# Side-chain changes in a minibinder against 8-oxo-dGTP diphosphatase

The target was a gammaproteobacterial 8-oxo-dGTP diphosphatase: MPITAPEIAVAAGVIAGPGDQVLLTRRLQSAHQGGKWEFPGGKIEADEAPAAALRRELNEELGINVVTARSLIEVAHDYGDKRVRLYVFVVDAFTGQPGGLEGQAMQWFDAADLTSLEFPDANRPIVAAYLSSLDSAPSI

The starting design was a 74-residue minibinder: QDRRKNEEEFLKELRELMEKARKSGRKLFYRMLYGLIRTGRYNEGIKILKEYVKYVPDARPLFEEFVEILKKYR

The predicted pose of the binder on its target:
């Protein structure tokens, strides 16, 4: 019998740095299995706007305070046993020094190197949307 | 013998593709292809580039050529 899984709302951030760099995180406890890089963020709580969830999660996980962010893409993904909807923002400005406050690894990557990283399936559209937003349209 | 000749033909086709990508003026796209060739992580990179060309459709012909080269020599 097919069962419709409840949809989990998640906010995630593409944290932009100088030269189109992106800050990614990776959970160290899964590193022995070749843990994947991911965009930081977390579940949106009841009655919480996605942008508010983004600010709260990035403060909790990285110790930063978002100053400006813009909506990038909304991604729905079905894992079979659960469905996730990601509300993804580009964080253009923040205060504070990013730190892995939950024990995760952090690294800045050049945008061009993102295609060489392994991402969860749900994150591929995010990477593509961000990369396309950076590639200035060539004249003809 | 045949492997070496096959490798030389592969590299020749890649060089021709990269020159087309350079002339396209899409600097980030060129850098992404170069990064994939340097690292050899084609499977993950192709998945990302397939999504990318949905937003940047004029890169699609070069992306498709890249995929065909990889298929031809694998």
């Amino acid at each position: 019998m097919p069962i419709t899984a409840p949809e989990i709302a998640v906010a995630a951030g593409v944290i932009a740095g100088p030269g189109d760099q992106v800050l990614l995180t990776r959970r160290l406890q899964s590193a022995h299995q070749g843990g994947k890089w991911e965009f930081p963020g977390g579940k949106i709580e009841a009655d919480e706007a996605p942008a508010a969830a983004l600010r709260r999660e990035l403060n909790e996980e990285l110790g930063i305070n978002v100053v400006t962010a813009r909506s990038l893409i909304e991604v729905a993904h079905d894992y079979g046993d659960k469905r996730v909807r990601l509300y993804v923002f580009v964080v253009d400005a923040f205060t504070g020094q990013p730190g892995g406050l939950e024990g995760q690894a952090m690294q800045w990557f050049d945008a061009a190197d993102l295609t060489s990283l392994e991402f969860p399936d749900a994150n591929r559209p995010i990477v593509a949307a961000y990369l396309s937003s950076l590639d200035s349209a060539p004249s003809i | 013998q045949d492997r070496r000749k096959n490798e030389e033909e592969f590299l020749k086709e890649l060089r021709e593709l990269m020159e087309k990508a350079r002339k396209s003026g899409r600097k980030l796209f060129y850098r992404m292809l170069y990064g994939l060739i340097r690292t050899g992580r084609y499977n993950e990179g192709i998945k990302i580039l397939k999504e990318y060309v949905k937003y940047v459709p004029d890169a699609r012909p070069l992306f498709e050529e890249f995929v065909e080269i990889l298929k031809k020599y694998r």

The site lay mainly on the target's helical stretches A112–S116 and R124–D135, with the loop L117–F119 and the strand residue I73. All structures and effects below were computed, not measured, and may not reflect real binding. Each mutant was compared with the reference, the best design up to that point. Mutations always refer to the binder.

## Y52Q

Y52, in helix 3, had no assignable partners because the starting design lacked a reliable pose. Glutamine was predicted to diminish binding. The mutant could not be placed reliably either, leaving the result uncertain and unexplained.

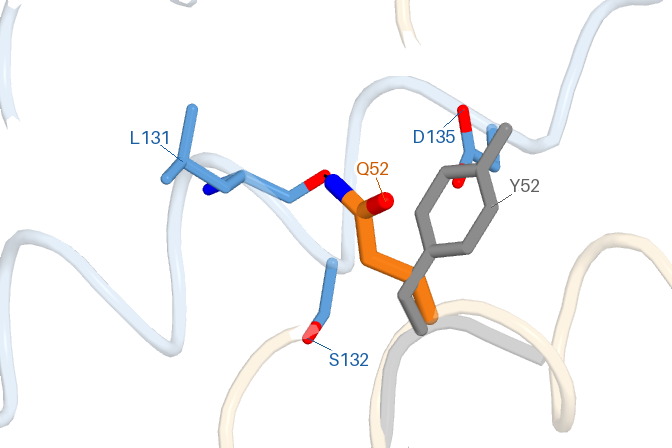
Y52Q near target L131, S132 and D135, with the old binder superposed on the new pose; old side chains are gray, new ones orange and target residues blue. In every panel, a dashed line is a polar contact in that particular model; only those that persist from model to model count as bonds in the text.

## G35S

G35, in helix 2, likewise had no defined partners. Serine brought a predicted gain, and this mutant became the reference. The binder now adopted a defined pose, with S35 hydrogen-bonded to target D113 and S116. The small hydroxyl side chain probably supplied an anchor that glycine could not.

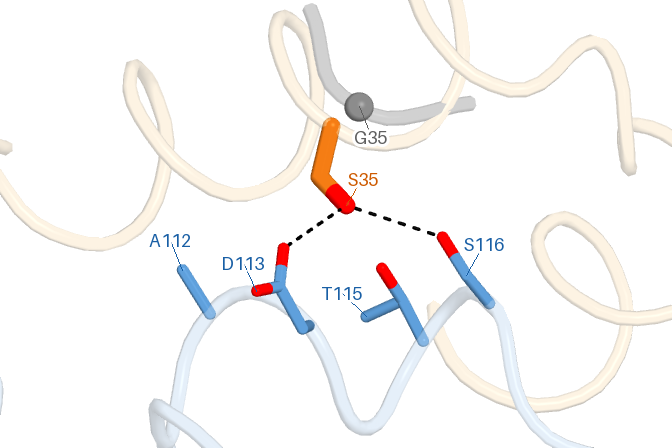
G35S with target A112, D113, T115 and S116.

## G45Q/V56Q

G45, in helix 3, grazed target T115, while the loop residue V56 rested against target S132. Two glutamines gave a large predicted loss. The pose became uncertain, perhaps because a side chain at position 45 crowded T115, although neither mutation was tested alone.

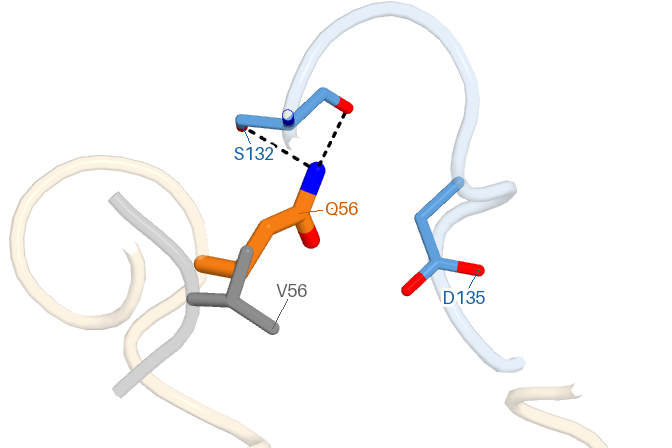
V56Q with target S132 and D135.

## V56K

Here V56, the neighbour of target S132, alone became lysine. The change was predicted to be harmless, and the reference stayed. K56 preserved the contact, and binder L36 additionally reached target S116. Lysine's aliphatic stem could apparently stand in for valine.

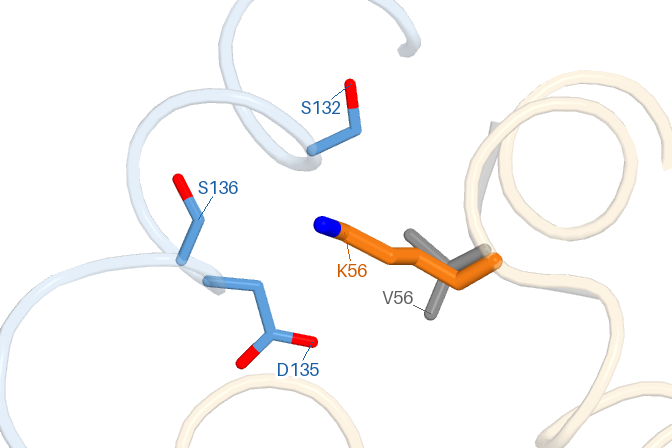
V56K with target S132, D135 and S136.

## L36F

L36, in helix 2, lay against target T115. Phenylalanine was predicted to diminish binding greatly. No dependable pose remained, suggesting that a rigid ring did not fit the space leucine occupied.

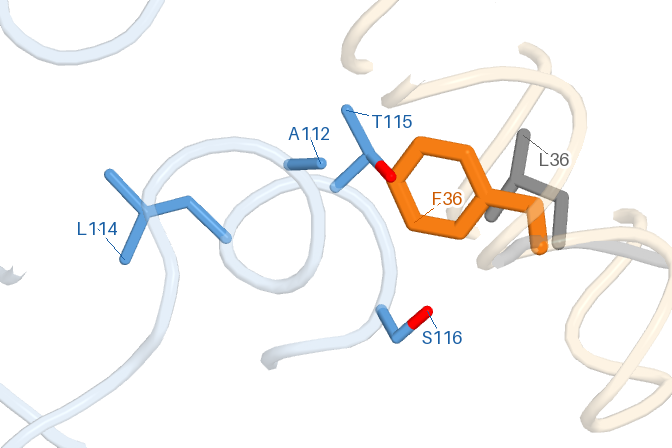
L36F superposed on the earlier pose, near target T115 and S116.

## F29N/Y52R

F29, in helix 2, brushed target D135, whereas Y52 covered target L131 and S132 and hydrogen-bonded to D135. The predicted effect was strongly negative. The binder lost its defined placement. Removing the well-connected tyrosine was a plausible cause, but losing F29 could also have contributed.

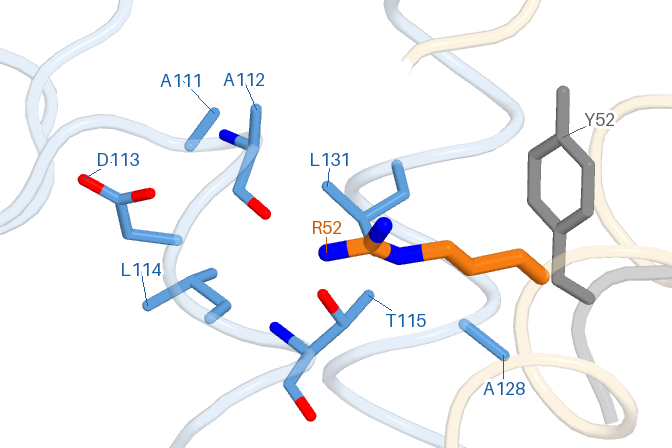
Y52R superposed on the earlier pose, near target T115, A128 and L131.

## R31K/Y55F

R31, in helix 2, formed a salt bridge with target D110 and touched A112. Y55, in helix 3, lay over target A128, A129 and S132. The pair was predicted to be neutral and was not retained. K31 lost the bridge and only grazed A112, while F55 kept tyrosine's partners, suggesting that the ring mattered more than its hydroxyl. Binder L28 and E51 gained contacts with target A111 and R124, respectively.

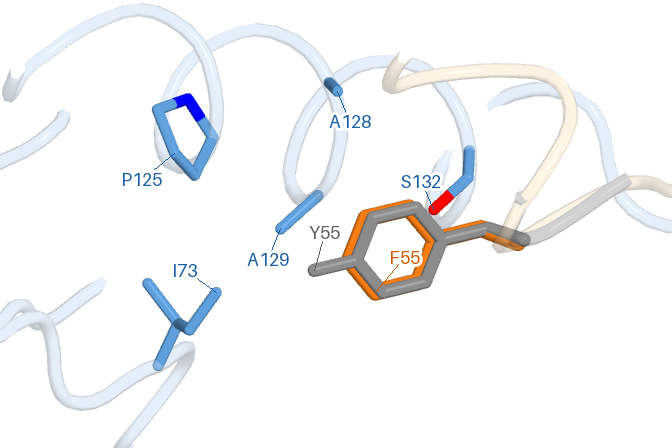
Y55F with target A128, A129 and S132.

## Y52S

Y52, which contacted target L131, S132 and D135, was this time replaced alone, by serine. The mutant was far inferior by the score and had no trustworthy pose. Serine kept a hydroxyl but presumably could neither cover L131 nor reach D135.

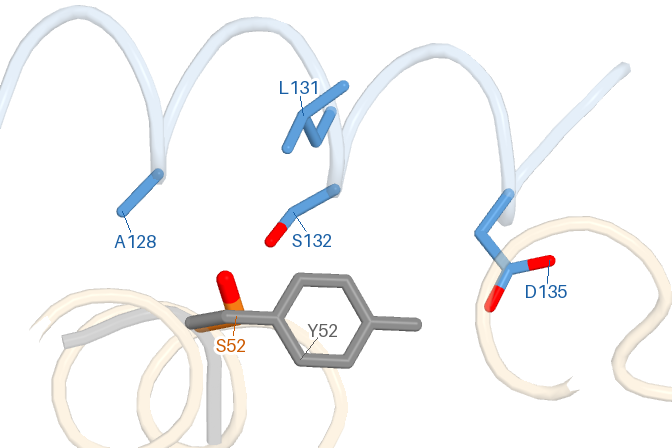
Y52S with target L131, S132 and D135.

## L28R

L28, in helix 2, nestled against target A112, L131 and L134. Arginine produced a large predicted loss. The pose was no longer defined, probably because a charged group suited this nonpolar patch poorly.

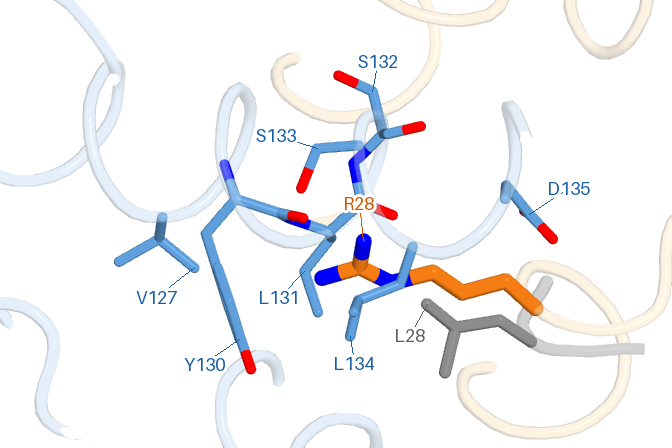
L28R superposed on the earlier pose, near target L131, L134 and D135.

## E44A

E44, in helix 3, formed a salt bridge with target R124 but lay near the similarly charged E118. Alanine left predicted binding about unchanged, and the reference stood. A44 only skimmed target T115, L117 and E118. Binder L36 gained contact with target S116, whose backbone lost a hydrogen bond from binder R41. Removing an attraction and a repulsion together may have cancelled out.

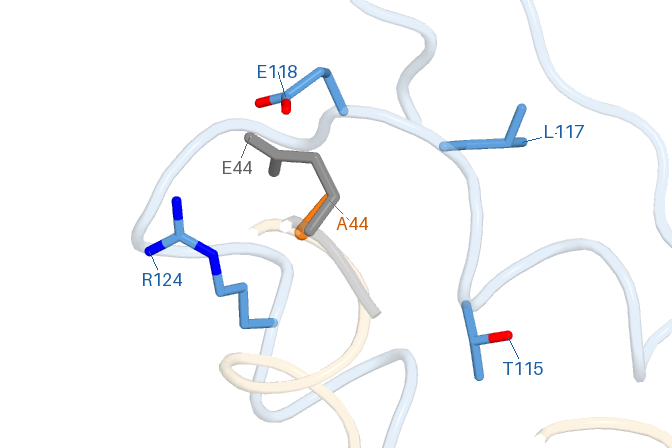
E44A with target L117, E118 and R124.

## R31Y

R31, bridged to target D110 and touching A112, became tyrosine. This was predicted to boost binding greatly, and the mutant became the reference. Y31 itself made only glancing contact with A112. Binder S35 and L36 gained contacts with target D113 and S116, respectively, while binder L28 lost target L134 and binder M32 lost target L131. Helix 2 may have shifted slightly, but the contacts did not explain so large a gain.

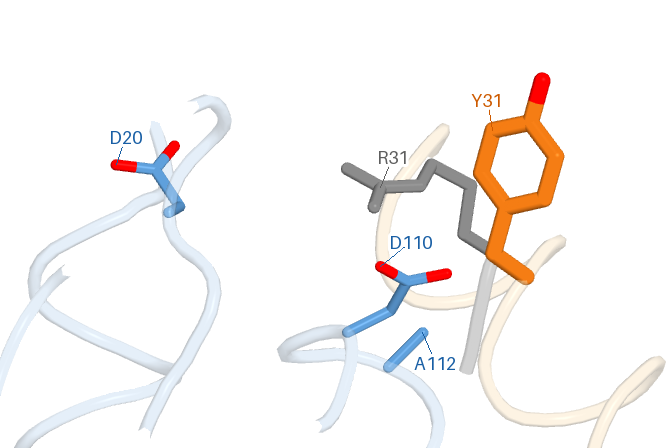
R31Y with target D20, D110 and A112.

## M32S/V56Q

M32, in helix 2, lay against target A112 and T115, and V56 against target S132. The double mutant was predicted to be very harmful. S32 retained only T115, and Q56 had no stable partner. Binder Y31 settled against A112, but L28, S35 and L36 each lost packing. Shortening methionine may have loosened helix 2, though V56Q could share the blame.

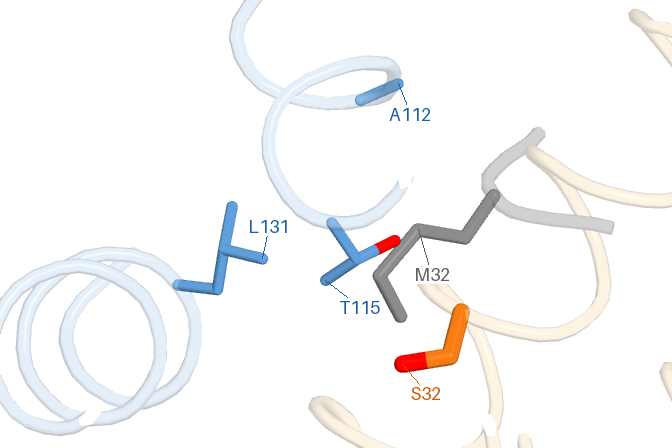
M32S with target A112, T115 and L131.

## L36F

In the tyrosine-bearing reference, L36 touched both target T115 and S116. The predicted effect of phenylalanine was strongly negative. The pose again became unreliable, supporting the inference that this position had little room.

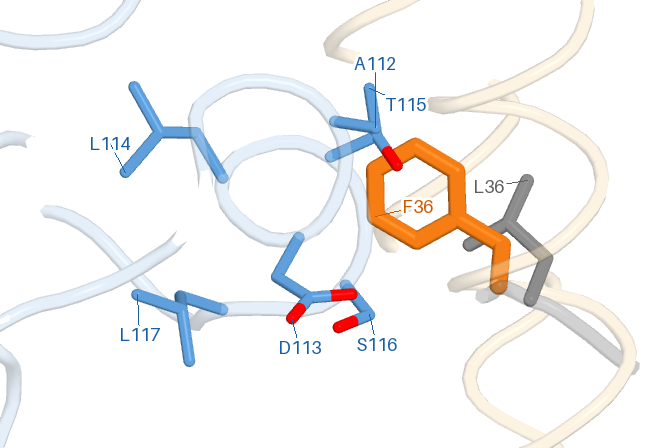
L36F superposed on the earlier pose, near target T115, S116 and L117.

## K47Q

K47, in helix 3, lay along target R124 despite their shared positive charge. Glutamine gave a large predicted loss. Q47 scarcely reached R124, and binder E44 lost its packing against target E118. Lysine's long chain may have been worth more than the repulsion cost.

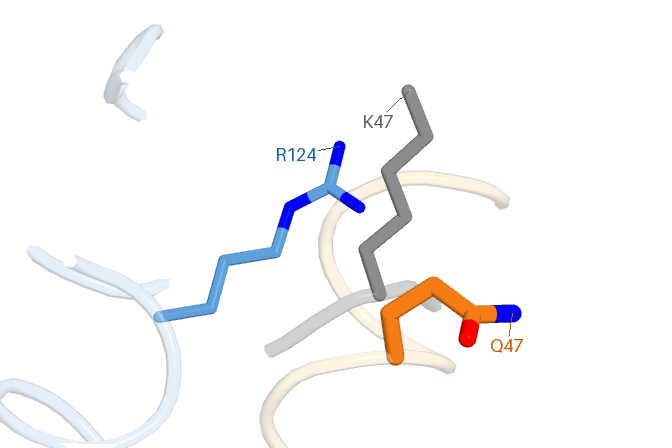
K47Q with target R124.

## L28R

L28 now contacted target A112 and L131. The arginine mutant was far inferior by the score. This time a pose persisted, with R28 forming salt bridges to target D20 and D135 and leaning on L134 and D135. These apparently could not replace leucine's nonpolar fit against A112 and L131.

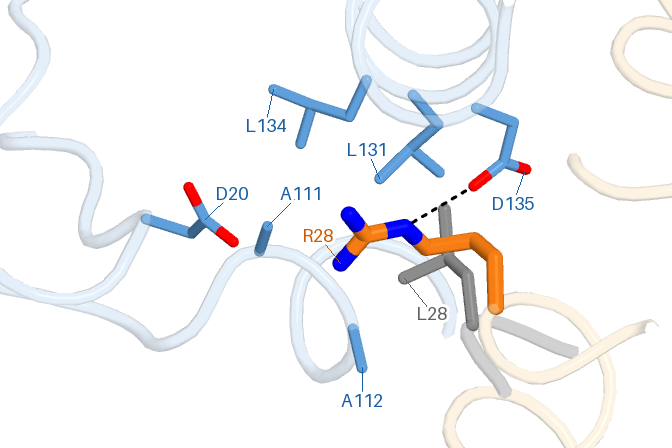
L28R with target D20, A112, L131, L134 and D135.

## K47E

K47, alongside the like-charged target R124, became glutamate. The reversal was predicted to diminish binding sharply. E47 touched R124 without forming a salt bridge, and binder E44 again lost its packing against target E118. With both shorter replacements disfavored, length or support of E44 seemed more important than charge matching.

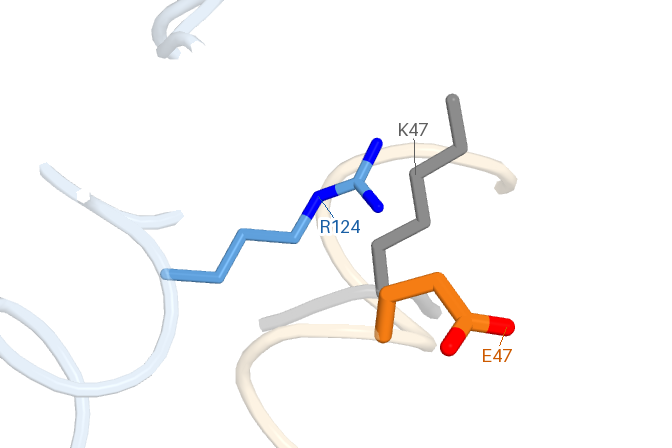
K47E with target R124.

## R41K/Y55F

The loop residue R41 rested on target S116, and Y55 on target A128, A129 and S132. Together the mutations were predicted to be helpful, and both entered the reference. K41 kept its contact, while F55 extended its own to target I73, a plausible partner for a nonpolar ring. Neither mutation was isolated, and Y55F had earlier belonged to a neutral pair, so credit remained unassigned.

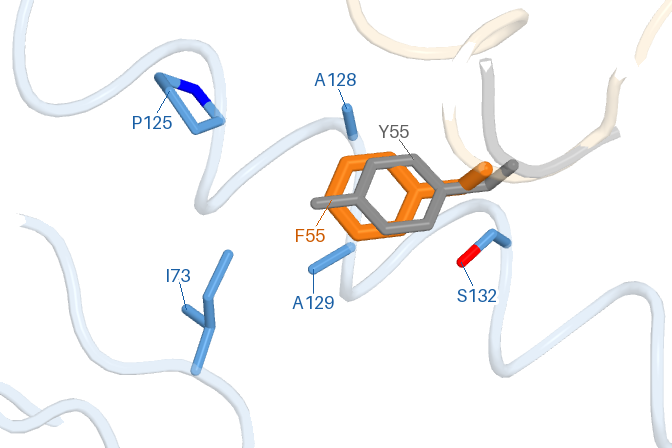
Y55F with target I73, A128, A129 and S132.

## Y31R

Y31, in light contact with target A112, reverted to arginine. The predicted effect was negligible, and tyrosine stayed. R31 touched A112 and formed a salt bridge with target D20 instead of D110, while binder E44 no longer sat close to the charge of target E118. Tyrosine's earlier advantage therefore appeared to depend on the surrounding sequence.

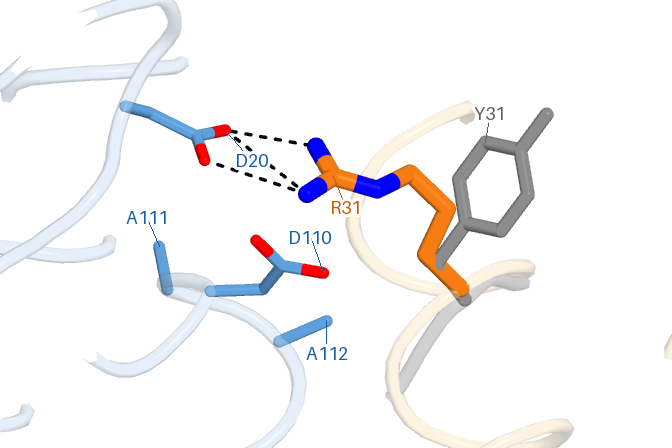
Y31R with target D20, D110 and A112.

## The final design and the target's preferences

The best design carried R31Y/G35S/R41K/Y55F and was far superior to the start by the score, with a confidently predicted interface: QDRRKNEEEFLKELRELMEKARKSGRKLFYYMLYSLIRTGKYNEGIKILKEYVKFVPDARPLFEEFVEILKKYR

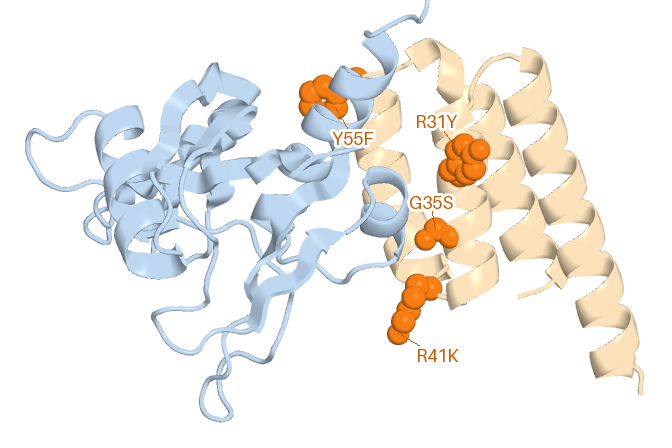
The final complex, with the target pale blue, the binder pale orange and side chains differing from the start as orange spheres.

On helix 2, the predictions favored a small hydrogen-bonding serine at position 35, facing target D113 and S116. In the final model, binder R38 added a salt bridge to D113 and binder T39 a hydrogen bond to S116, though neither was varied. Aliphatic side chains suited the surrounding surface: binder L28 against target A112 and L131, L36 against T115 and S116, and probably M32 against A112 and T115.

On helix 3, the predictions favored tyrosine at 52, covering target L131 and S132 while bonding to D135, and lysine at 47 beside target R124. An aromatic ring at 55 suited target A128 and A129. Binder G45, backbone-bonded to target T115, seemed best left small, and the unvaried I48 lay against target T115, R124 and V127. Position 31 accepted tyrosine or arginine, 44 tolerated alanine, and 56 tolerated lysine.

The changes to avoid, according to the predictions, were arginine at 28, phenylalanine at 36, glutamine or glutamate at 47, and loss of the ring at 52. New salt bridges or better-matched charges did not compensate for giving up a side chain that already fitted.